Engineer: The target is an HPt domain-containing protein from Paenibacillus, possibly just one domain of it. Its site is mostly helical, with loops near both ends of the chain. The binder is an antibody Fv.

Target: MMDAHIPVLDEETISGIRELDGDGESELLRTLLNMFTSDTPLRIEALQKAIDNKDLAESAGVAHSLRSGSLGIGAQVLASVCAGIELHARQDNLAAAAALLPDVSAAYKEACSQLLSLL

Starting design: VH: QVQLQQSGAELVKPGASVKLSCTPSGFSLSDFYTQWVKQRPEQGLEWIGRIAANFGHLKYDPKFQGKATITADTSSNTAYLQLSSLTSEDTAVYYCASRLLIYDSLQLKEYWGQGTTVTVSS VL: DIEMTQSPSSLGVSVGEKVTMSCKSSQNLNLGDDDDSALAWYQQKPGQSPKLLIYWGTDRISGVPDRFTGTGSGTDFTLTISSVKAEDLAVYYCQQWLYEPLTFGAGTKLELK

Predicted starting complex, target first:
Amino acid sequence: MMDAHIPVLDEETISGIRELDGDGESELLRTLLNMFTSDTPLRIEALQKAIDNKDLAESAGVAHSLRSGSLGIGAQVLASVCAGIELHARQDNLAAAAALLPDVSAAYKEACSQLLSLL
Amino acid sequence: QVQLQQSGAELVKPGASVKLSCTPSGFSLSDFYTQWVKQRPEQGLEWIGRIAANFGHLKYDPKFQGKATITADTSSNTAYLQLSSLTSEDTAVYYCASRLLIYDSLQLKEYWGQGTTVTVSS
Amino acid sequence: DIEMTQSPSSLGVSVGEKVTMSCKSSQNLNLGDDDDSALAWYQQKPGQSPKLLIYWGTDRISGVPDRFTGTGSGTDFTLTISSVKAEDLAVYYCQQWLYEPLTFGAGTKLELK
Repeated sequence: MMDAHIPVLDEETISGIRELDGDGESELLRTLLNMFTSDTPLRIEALQKAIDNKDLAESAGVAHSLRSGSLGIGAQVLASVCAGIELHARQDNLAAAAALLPDVSAAYKEACSQLLSLL
Repeated sequence: QVQLQQSGAELVKPGASVKLSCTPSGFSLSDFYTQWVKQRPEQGLEWIGRIAANFGHLKYDPKFQGKATITADTSSNTAYLQLSSLTSEDTAVYYCASRLLIYDSLQLKEYWGQGTTVTVSS
Repeated sequence: DIEMTQSPSSLGVSVGEKVTMSCKSSQNLNLGDDDDSALAWYQQKPGQSPKLLIYWGTDRISGVPDRFTGTGSGTDFTLTISSVKAEDLAVYYCQQWLYEPLTFGAGTKLELK
């Protein structure tokens, strides 16, 4: 039973990014968001293809990469969904991994929406 | 269940100030940002600004700088909009709005308060 | 400020008709490399608060009837109601949320004949 109040963005990570930004134009956050929006859709597509091709190692590897990128910008709901996919792929359960793909897309979009609102 | 409750209607004189409140029930302000929107009689929607206090974010439309002050008190779970130096141009309905991601289903919901009517009469 | 231009300003329709309304942005609203645009559609019925219908240009919010469809990306967006019901009498607003200040269109008023 998960707490329904878990925030989409990790406060500690966001605070750390803002502290490094210094003089208030959110340059680092903006740069990280630009990288995130450039990279993440491609990796989601690659994850879908790896799962469709039943490639366990590729599926786990792309999910791991997505999780790591998500944590780096504070997208903690997205990181959690990706961790679930990675676990299922490592357990040879690609059906369960595939069932989480819509959640990856939903969590990504909400992370983007909330990150944009913080610029 | 989940609602944004806004404070009651205000009838005020020009030059006064007023402070409107917006209190969610069923969720915490610390989970996301709260926005404020103005709608003058028979007119469209104007974004005033938003606050995400836990992230140190507060932004205004420049047209409302000096007119509007947005704050939040996380201990009382309430967001505020203060309007200063009121004129007839400030007569409007003021809405607060917040988004909530329903964690179990990852469904986006957006909640709006019922609106607070501010009437500035000379 | 990003200008959001909606047309027409009002429409008279009969129940069951298909309705299409336009929203144009003065700047590209796409985020990143995909076709997801930072564009929302709102419905405001008389005497009520606005209600979010469509998010990211095309994504219907849960609980919104599937007769409502958002299409378009970049600068040109369309809201379509495939078969209008009496309860759809409202003003429809588009809103961009990519650039501050966030801006709404002036609205399209849907009236039943």

Analyst: The structures and outcomes here are all predictions, with no affinity measurements behind them. Binder residues carry HC or LC for heavy or light chain, and all others are the target's. Numbering is sequential along each chain, not by an antibody scheme.

Engineer: What does the first swap, HC Y103K, do?

Analyst: Predicted binding is improved, making this the reference, the best design so far. In CDR-H3, the tyrosine rests against target Ile6 and Val77. Lysine keeps Ile6 and adds packing and a backbone-to-backbone hydrogen bond with Ala4, while HC Leu106 picks up Val77. The flexible side chain may let the loop settle closer to the target's N-terminal stretch.

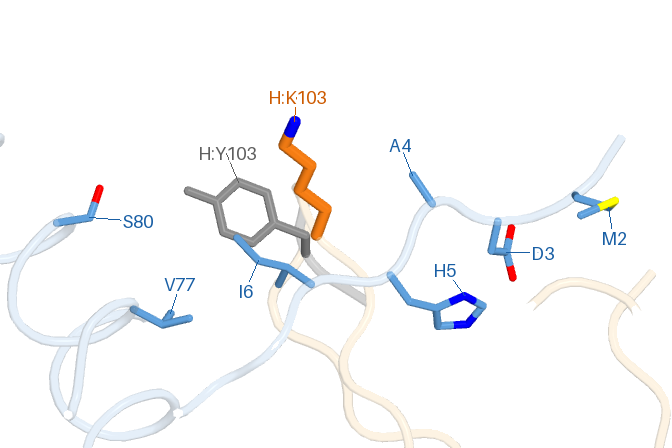
HC Y103K near target Ala4, Ile6 and Val77, with the old side chain gray, the new one orange and target residues blue. Here and below, any dashes link polar atoms that lie close in one sampled model; a bond that most other predictions lack is treated as absent in the text.

Engineer: How about HC F55S, I102S and L108V?

Analyst: Computed binding goes down sharply, and no reliable complex emerges. In the reference, HC Phe55 of CDR-H2 lies against target Glu11, Ile14 and Leu118, HC Ile102 meets Asp3 and His5, and HC Leu108 grazes Glu110. The serines remove nonpolar surface, a plausible cause, though no swap is isolated.

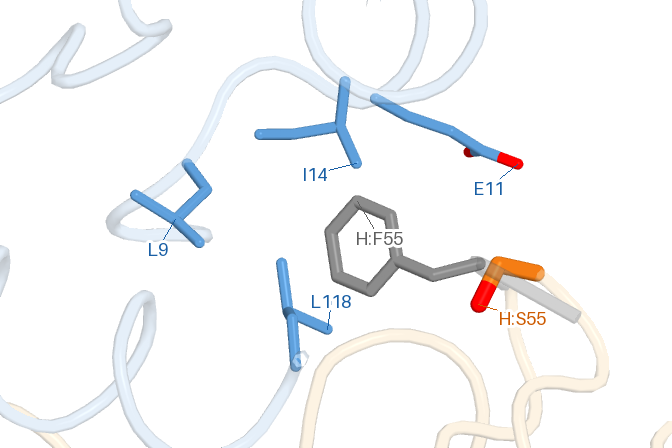
HC F55S beside target Leu9, Glu11, Ile14 and Leu118.

Engineer: And HC H57M and Y111Q with LC W97N?

Analyst: That ranks far lower, with no dependable binding mode. HC His57 normally hydrogen-bonds to the target's Ser117 backbone, LC Trp97 covers Ser113 and Leu116, and HC Tyr111 brushes Asp3 and His5. Losing the histidine's polar ring and the broad tryptophan probably loosens the hold on the C-terminal helix.

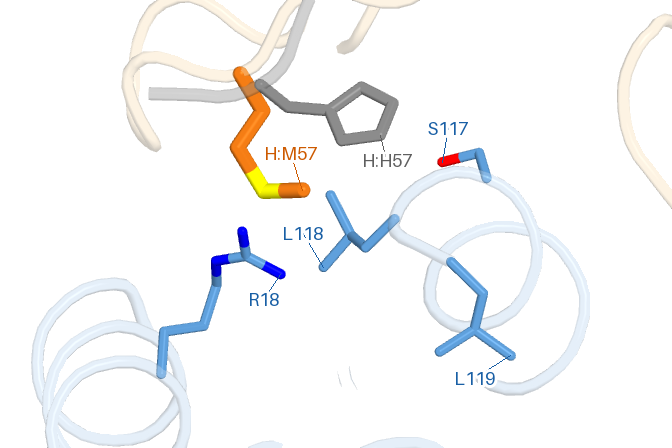
HC H57M near target Arg18, Ser117, Leu118 and Leu119.

Engineer: What comes of HC F32Y, Y33I and L108V?

Analyst: They are predicted to strengthen binding and enter the reference. In CDR-H1, HC Tyr32 retains the packing on target His5 and adds a hydrogen bond to the Ile6 backbone, plausibly through its hydroxyl. HC Ile33 sits against Ser117, which tyrosine only skims, and HC Arg50 gains a bond to the Leu119 backbone. HC Val108 stays marginal at Glu110. The credit belongs to the set.

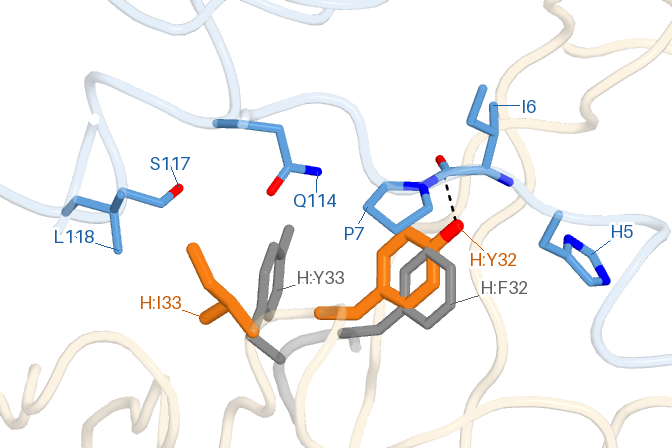
HC F32Y and Y33I with target His5, Ile6 and Ser117.

Engineer: Where do HC N54D, G56A and S105F land?

Analyst: Far lower in the ranking, without a trustworthy pose. Beforehand, HC Asn54 lightly touches target Glu11 and Ser15, HC Gly56 grazes Arg18, and HC Ser105 has no steady partner. Such sparse contacts explain little. Repulsion from Glu11, lost glycine flexibility or crowding by phenylalanine could each contribute.

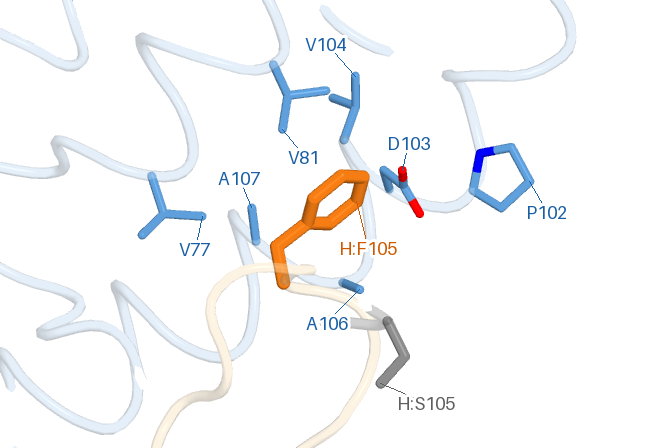
HC S105F laid onto the earlier pose, near target Val77, Val81 and Asp103.

Engineer: Take HC D31W with LC W56E and L98Y.

Analyst: These are predicted to be very damaging, leaving the binder's placement uncertain. LC Trp56 in CDR-L2 lies across target Lys109, Cys112 and Ser113, and glutamate likely cannot replace that surface, even beside a lysine. The other swaps put bulky rings where HC Asp31 meets Pro7 and LC Leu98 meets Leu116.

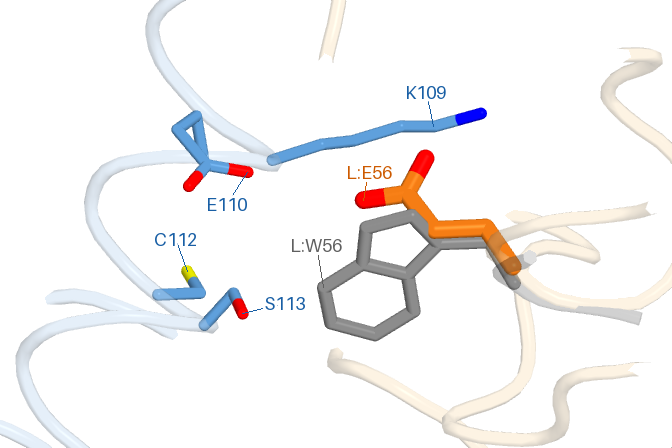
LC W56E laid onto the earlier pose, beside target Lys109, Cys112 and Ser113.

Engineer: What about HC F55S with LC S37A?

Analyst: Predicted binding is greatly reduced, and no convincing complex forms. LC Ser37 has no stable target contact, so suspicion falls on removing the HC Phe55 ring from target Ile14 and Leu118, although an indirect light-chain effect remains possible.

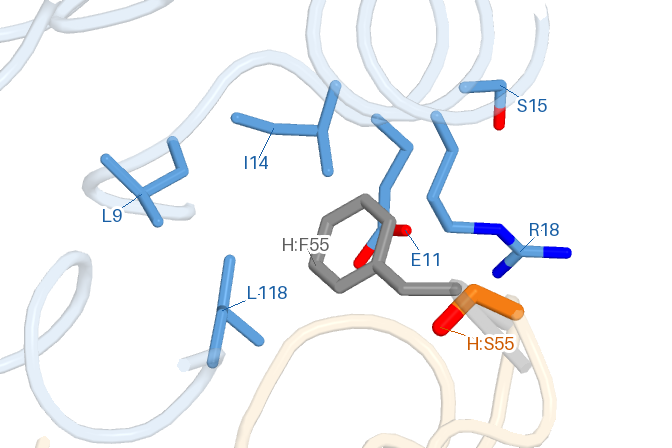
HC F55S among target Glu11, Ile14, Arg18 and Leu118.

Engineer: How does the round with LC D33N and D34M go?

Analyst: Computed binding goes up, and both swaps carry forward. The CDR-L1 aspartates hardly reach the target. LC Asn33 now hydrogen-bonds with the backbones of Thr37 and Ser38, while LC Met34 leans on Tyr108. Neutral side chains are easier to withdraw from water, which may let this acidic loop approach.

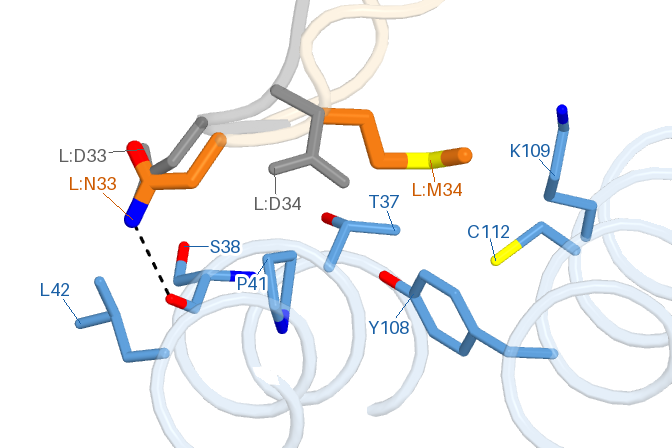
LC D33N and D34M near target Thr37, Ser38, Pro41 and Tyr108.

Engineer: And HC F55S paired with HC R99K?

Analyst: The pair is predicted to weaken binding. Serine loses the phenylalanine's packing and its backbone hydrogen bond to target Arg18. HC position 99 merely trades faint contact with Ser113 and Gln114 for Ser117. The pose shifts, and despite some new contacts elsewhere, HC Tyr32 lets go of His5 and Ile6.

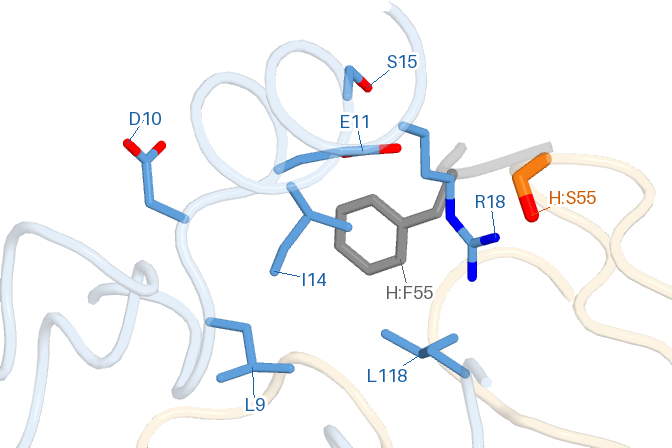
HC F55S with target Glu11, Ile14, Arg18 and Leu118.

Engineer: What happens with HC N54G and F55S?

Analyst: The design ranks lower. HC position 54 remains peripheral, and HC Ser55 only skims target Glu11, Arg18 and Leu118. New hydrogen bonds, from HC His57 to Arg18 and LC Tyr55 to Glu110, apparently cannot make up for the missing ring.

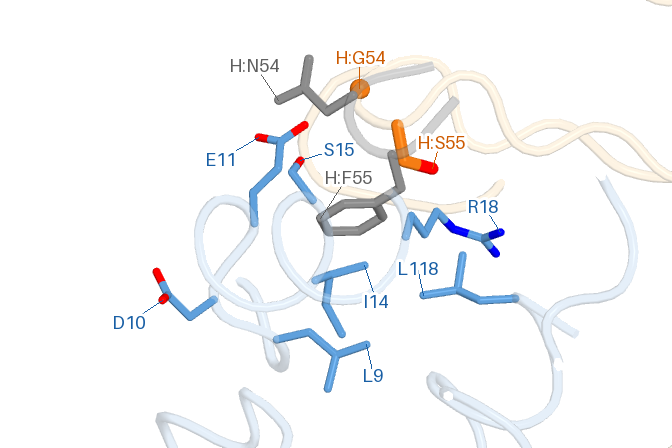
HC N54G and F55S near target Glu11, Ser15, Arg18 and Leu118.

Engineer: Consider HC F55S and L101F with LC M34V and D36E.

Analyst: Computed binding goes down steeply, with no credible pose. In the reference, HC Leu101 bonds backbone-to-backbone with target Ile6 and nestles against Ile6, Val8, Val77 and Glu110. LC Met34 meets Tyr108, and LC Asp36 forms a salt bridge with Lys109. HC F55S is again a suspect, but the other swaps cannot be judged separately.

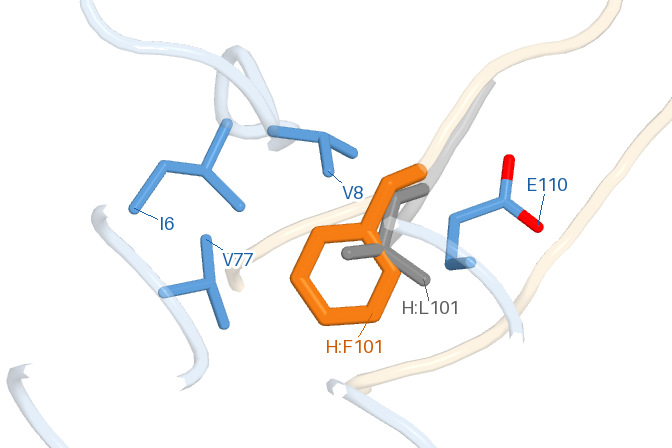
HC L101F laid onto the earlier pose, among target Ile6, Val8, Val77 and Glu110.

Engineer: What of HC K59N and L101F with LC D35K?

Analyst: This set is predicted to be advantageous and updates the reference. HC Lys59 sits near target Arg30, so asparagine probably relieves repulsion, and it also bonds to the Leu119 backbone. HC His57 gains bonds to that backbone and to Arg18. HC Phe101 keeps Val8 and Glu110 and adds Ala106, but gives up Ile6 and Val77, while HC Tyr32 loses its Ile6 bond. LC position 35 has no steady partner either way.

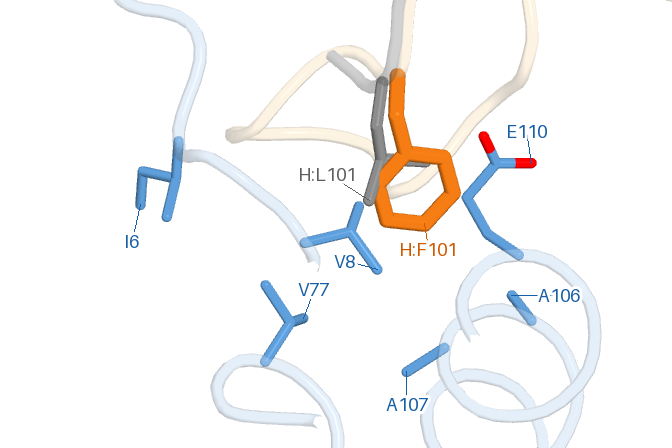
HC L101F beside target Val8, Ala106 and Glu110.

Engineer: How do HC N54G, R99K and L106F fare with LC A38P?

Analyst: They rank higher, and all are kept. HC Leu106 contacts only target Asp103, whereas phenylalanine also spreads over Val77, Val81, Ala106 and Ala107, a nonpolar patch suited to a ring. HC Lys99 preserves arginine's hydrogen bond to Ser113 and adds a salt bridge with Glu110. That bridge is absent in the earlier HC R99K round, so it seems to depend on context. LC Lys35 now pairs with Glu45. HC Gly54 and LC Pro38, like their predecessors, make little or no contact.

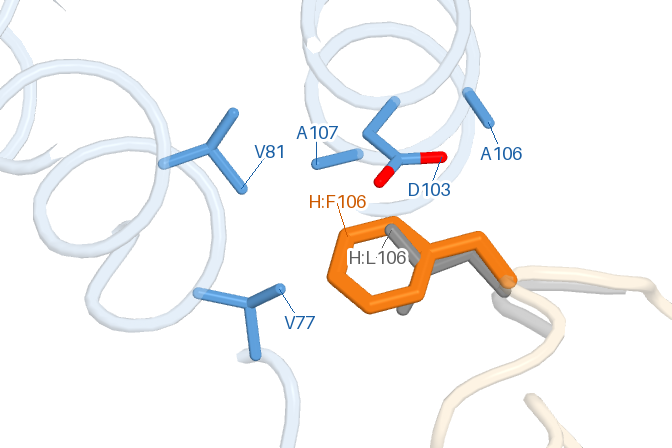
HC L106F with target Val77, Val81, Asp103, Ala106 and Ala107.

Engineer: And HC K103Y and K109N with LC M34V and W56D?

Analyst: Predicted binding is much reduced, and the docking becomes unreliable. The set undoes the favorable lysine at target Ala4 and His5, shortens the methionine against Pro41 and Tyr108, and strips the tryptophan from Lys109 and Cys112. Any of these could matter. HC Lys109 only brushes Asp3.

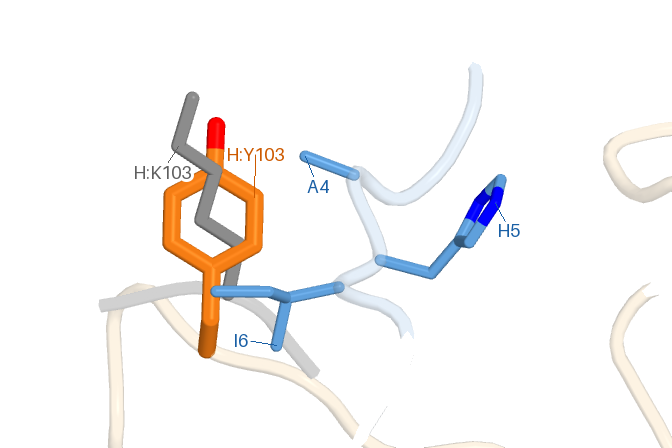
HC K103Y laid onto the earlier pose, near target Ala4, His5 and Ile6.

Engineer: What follows from HC R50Y, K99V and F106I with LC L98I?

Analyst: They are predicted to weaken binding severely, with no well-defined complex. Valine cannot reproduce the lysine's polar bonds to target Glu110 and Ser113, and isoleucine probably covers less of the Val77 patch. HC Arg50 on Ser117 and LC Leu98 on Leu116 are replaced too, so the cause is unresolved.

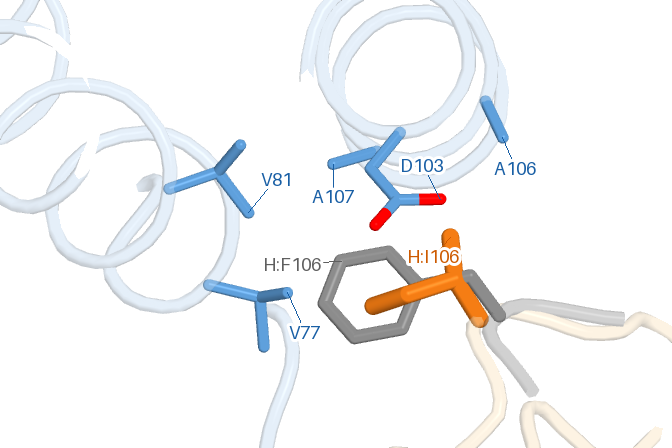
HC F106I beside target Val77, Val81, Asp103 and Ala107.

Engineer: How about HC F101K and I102F with LC L31R?

Analyst: Computed binding goes down, so the reference stands. HC Lys101 exchanges the ring's packing for a salt bridge with target Glu11 and hydrogen bonds to Val8 and Gln114. HC Phe102 rests on His5, Ile6 and Pro7, where isoleucine grazes Asp3 and Ala4. LC Arg31 keeps Thr37 and Leu116 and bonds to Asn34, but approaches Arg30. That repulsion may outweigh the gains, together with lost links from HC Phe55 to Arg18, HC His57 to Leu119 and HC Phe106 to Val81.

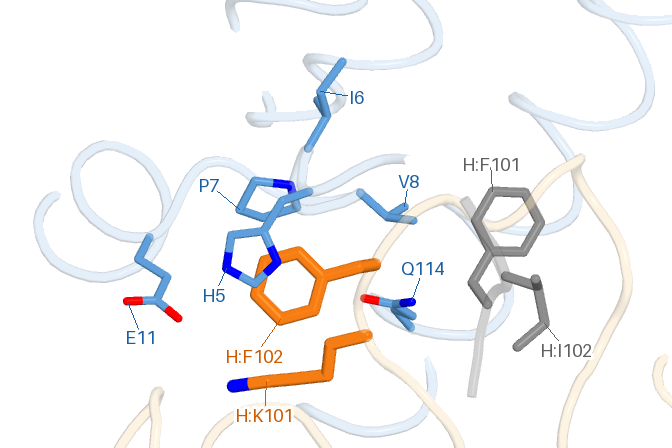
HC F101K and I102F, with the old binder laid onto the new pose, near target His5, Pro7, Val8 and Glu11.

Engineer: Which design is best overall?

Analyst: The reference carrying HC F32Y, Y33I, N54G, K59N, R99K, L101F, Y103K, L106F and L108V, plus LC D33N, D34M, D35K and A38P. It ranks far higher than the start, with a confidently predicted interface.

Final design: VH: QVQLQQSGAELVKPGASVKLSCTPSGFSLSDYITQWVKQRPEQGLEWIGRIAAGFGHLNYDPKFQGKATITADTSSNTAYLQLSSLTSEDTAVYYCASKLFIKDSFQVKEYWGQGTTVTVSS VL: DIEMTQSPSSLGVSVGEKVTMSCKSSQNLNLGNMKDSPLAWYQQKPGQSPKLLIYWGTDRISGVPDRFTGTGSGTDFTLTISSVKAEDLAVYYCQQWLYEPLTFGAGTKLELK

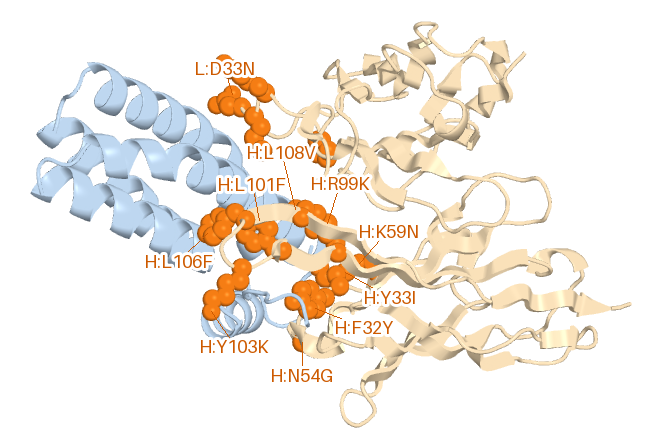
The whole final complex, target pale blue and binder pale orange, with side chains that differ from the start as orange spheres.

Engineer: What does this target want from a binder?

Analyst: The predictions favor large nonpolar side chains: HC Phe55 on target Ile14 and Leu118, HC Phe101 on Val8, HC Phe106 on Val77 and Val81, LC Met34 on Tyr108, LC Trp56 on Lys109 and Cys112, and LC Trp97 and LC Leu98 on Leu116.

They also favor hydrogen bonds to exposed target backbone, from HC His57, HC Asn59, HC Lys103 and LC Asn33. Charges should complement the target, with HC Lys99 facing Glu110, LC Lys35 facing Glu45, and LC Asp36 and LC Asp59 facing Lys109.

Only HC Y103K is assessed alone, so the rest is inferred from combinations and contacts. On that evidence, the predictions disfavor serine at HC 55, acids at LC 56, positive charge near target Arg30, and trading established ring packing for extra polar contacts.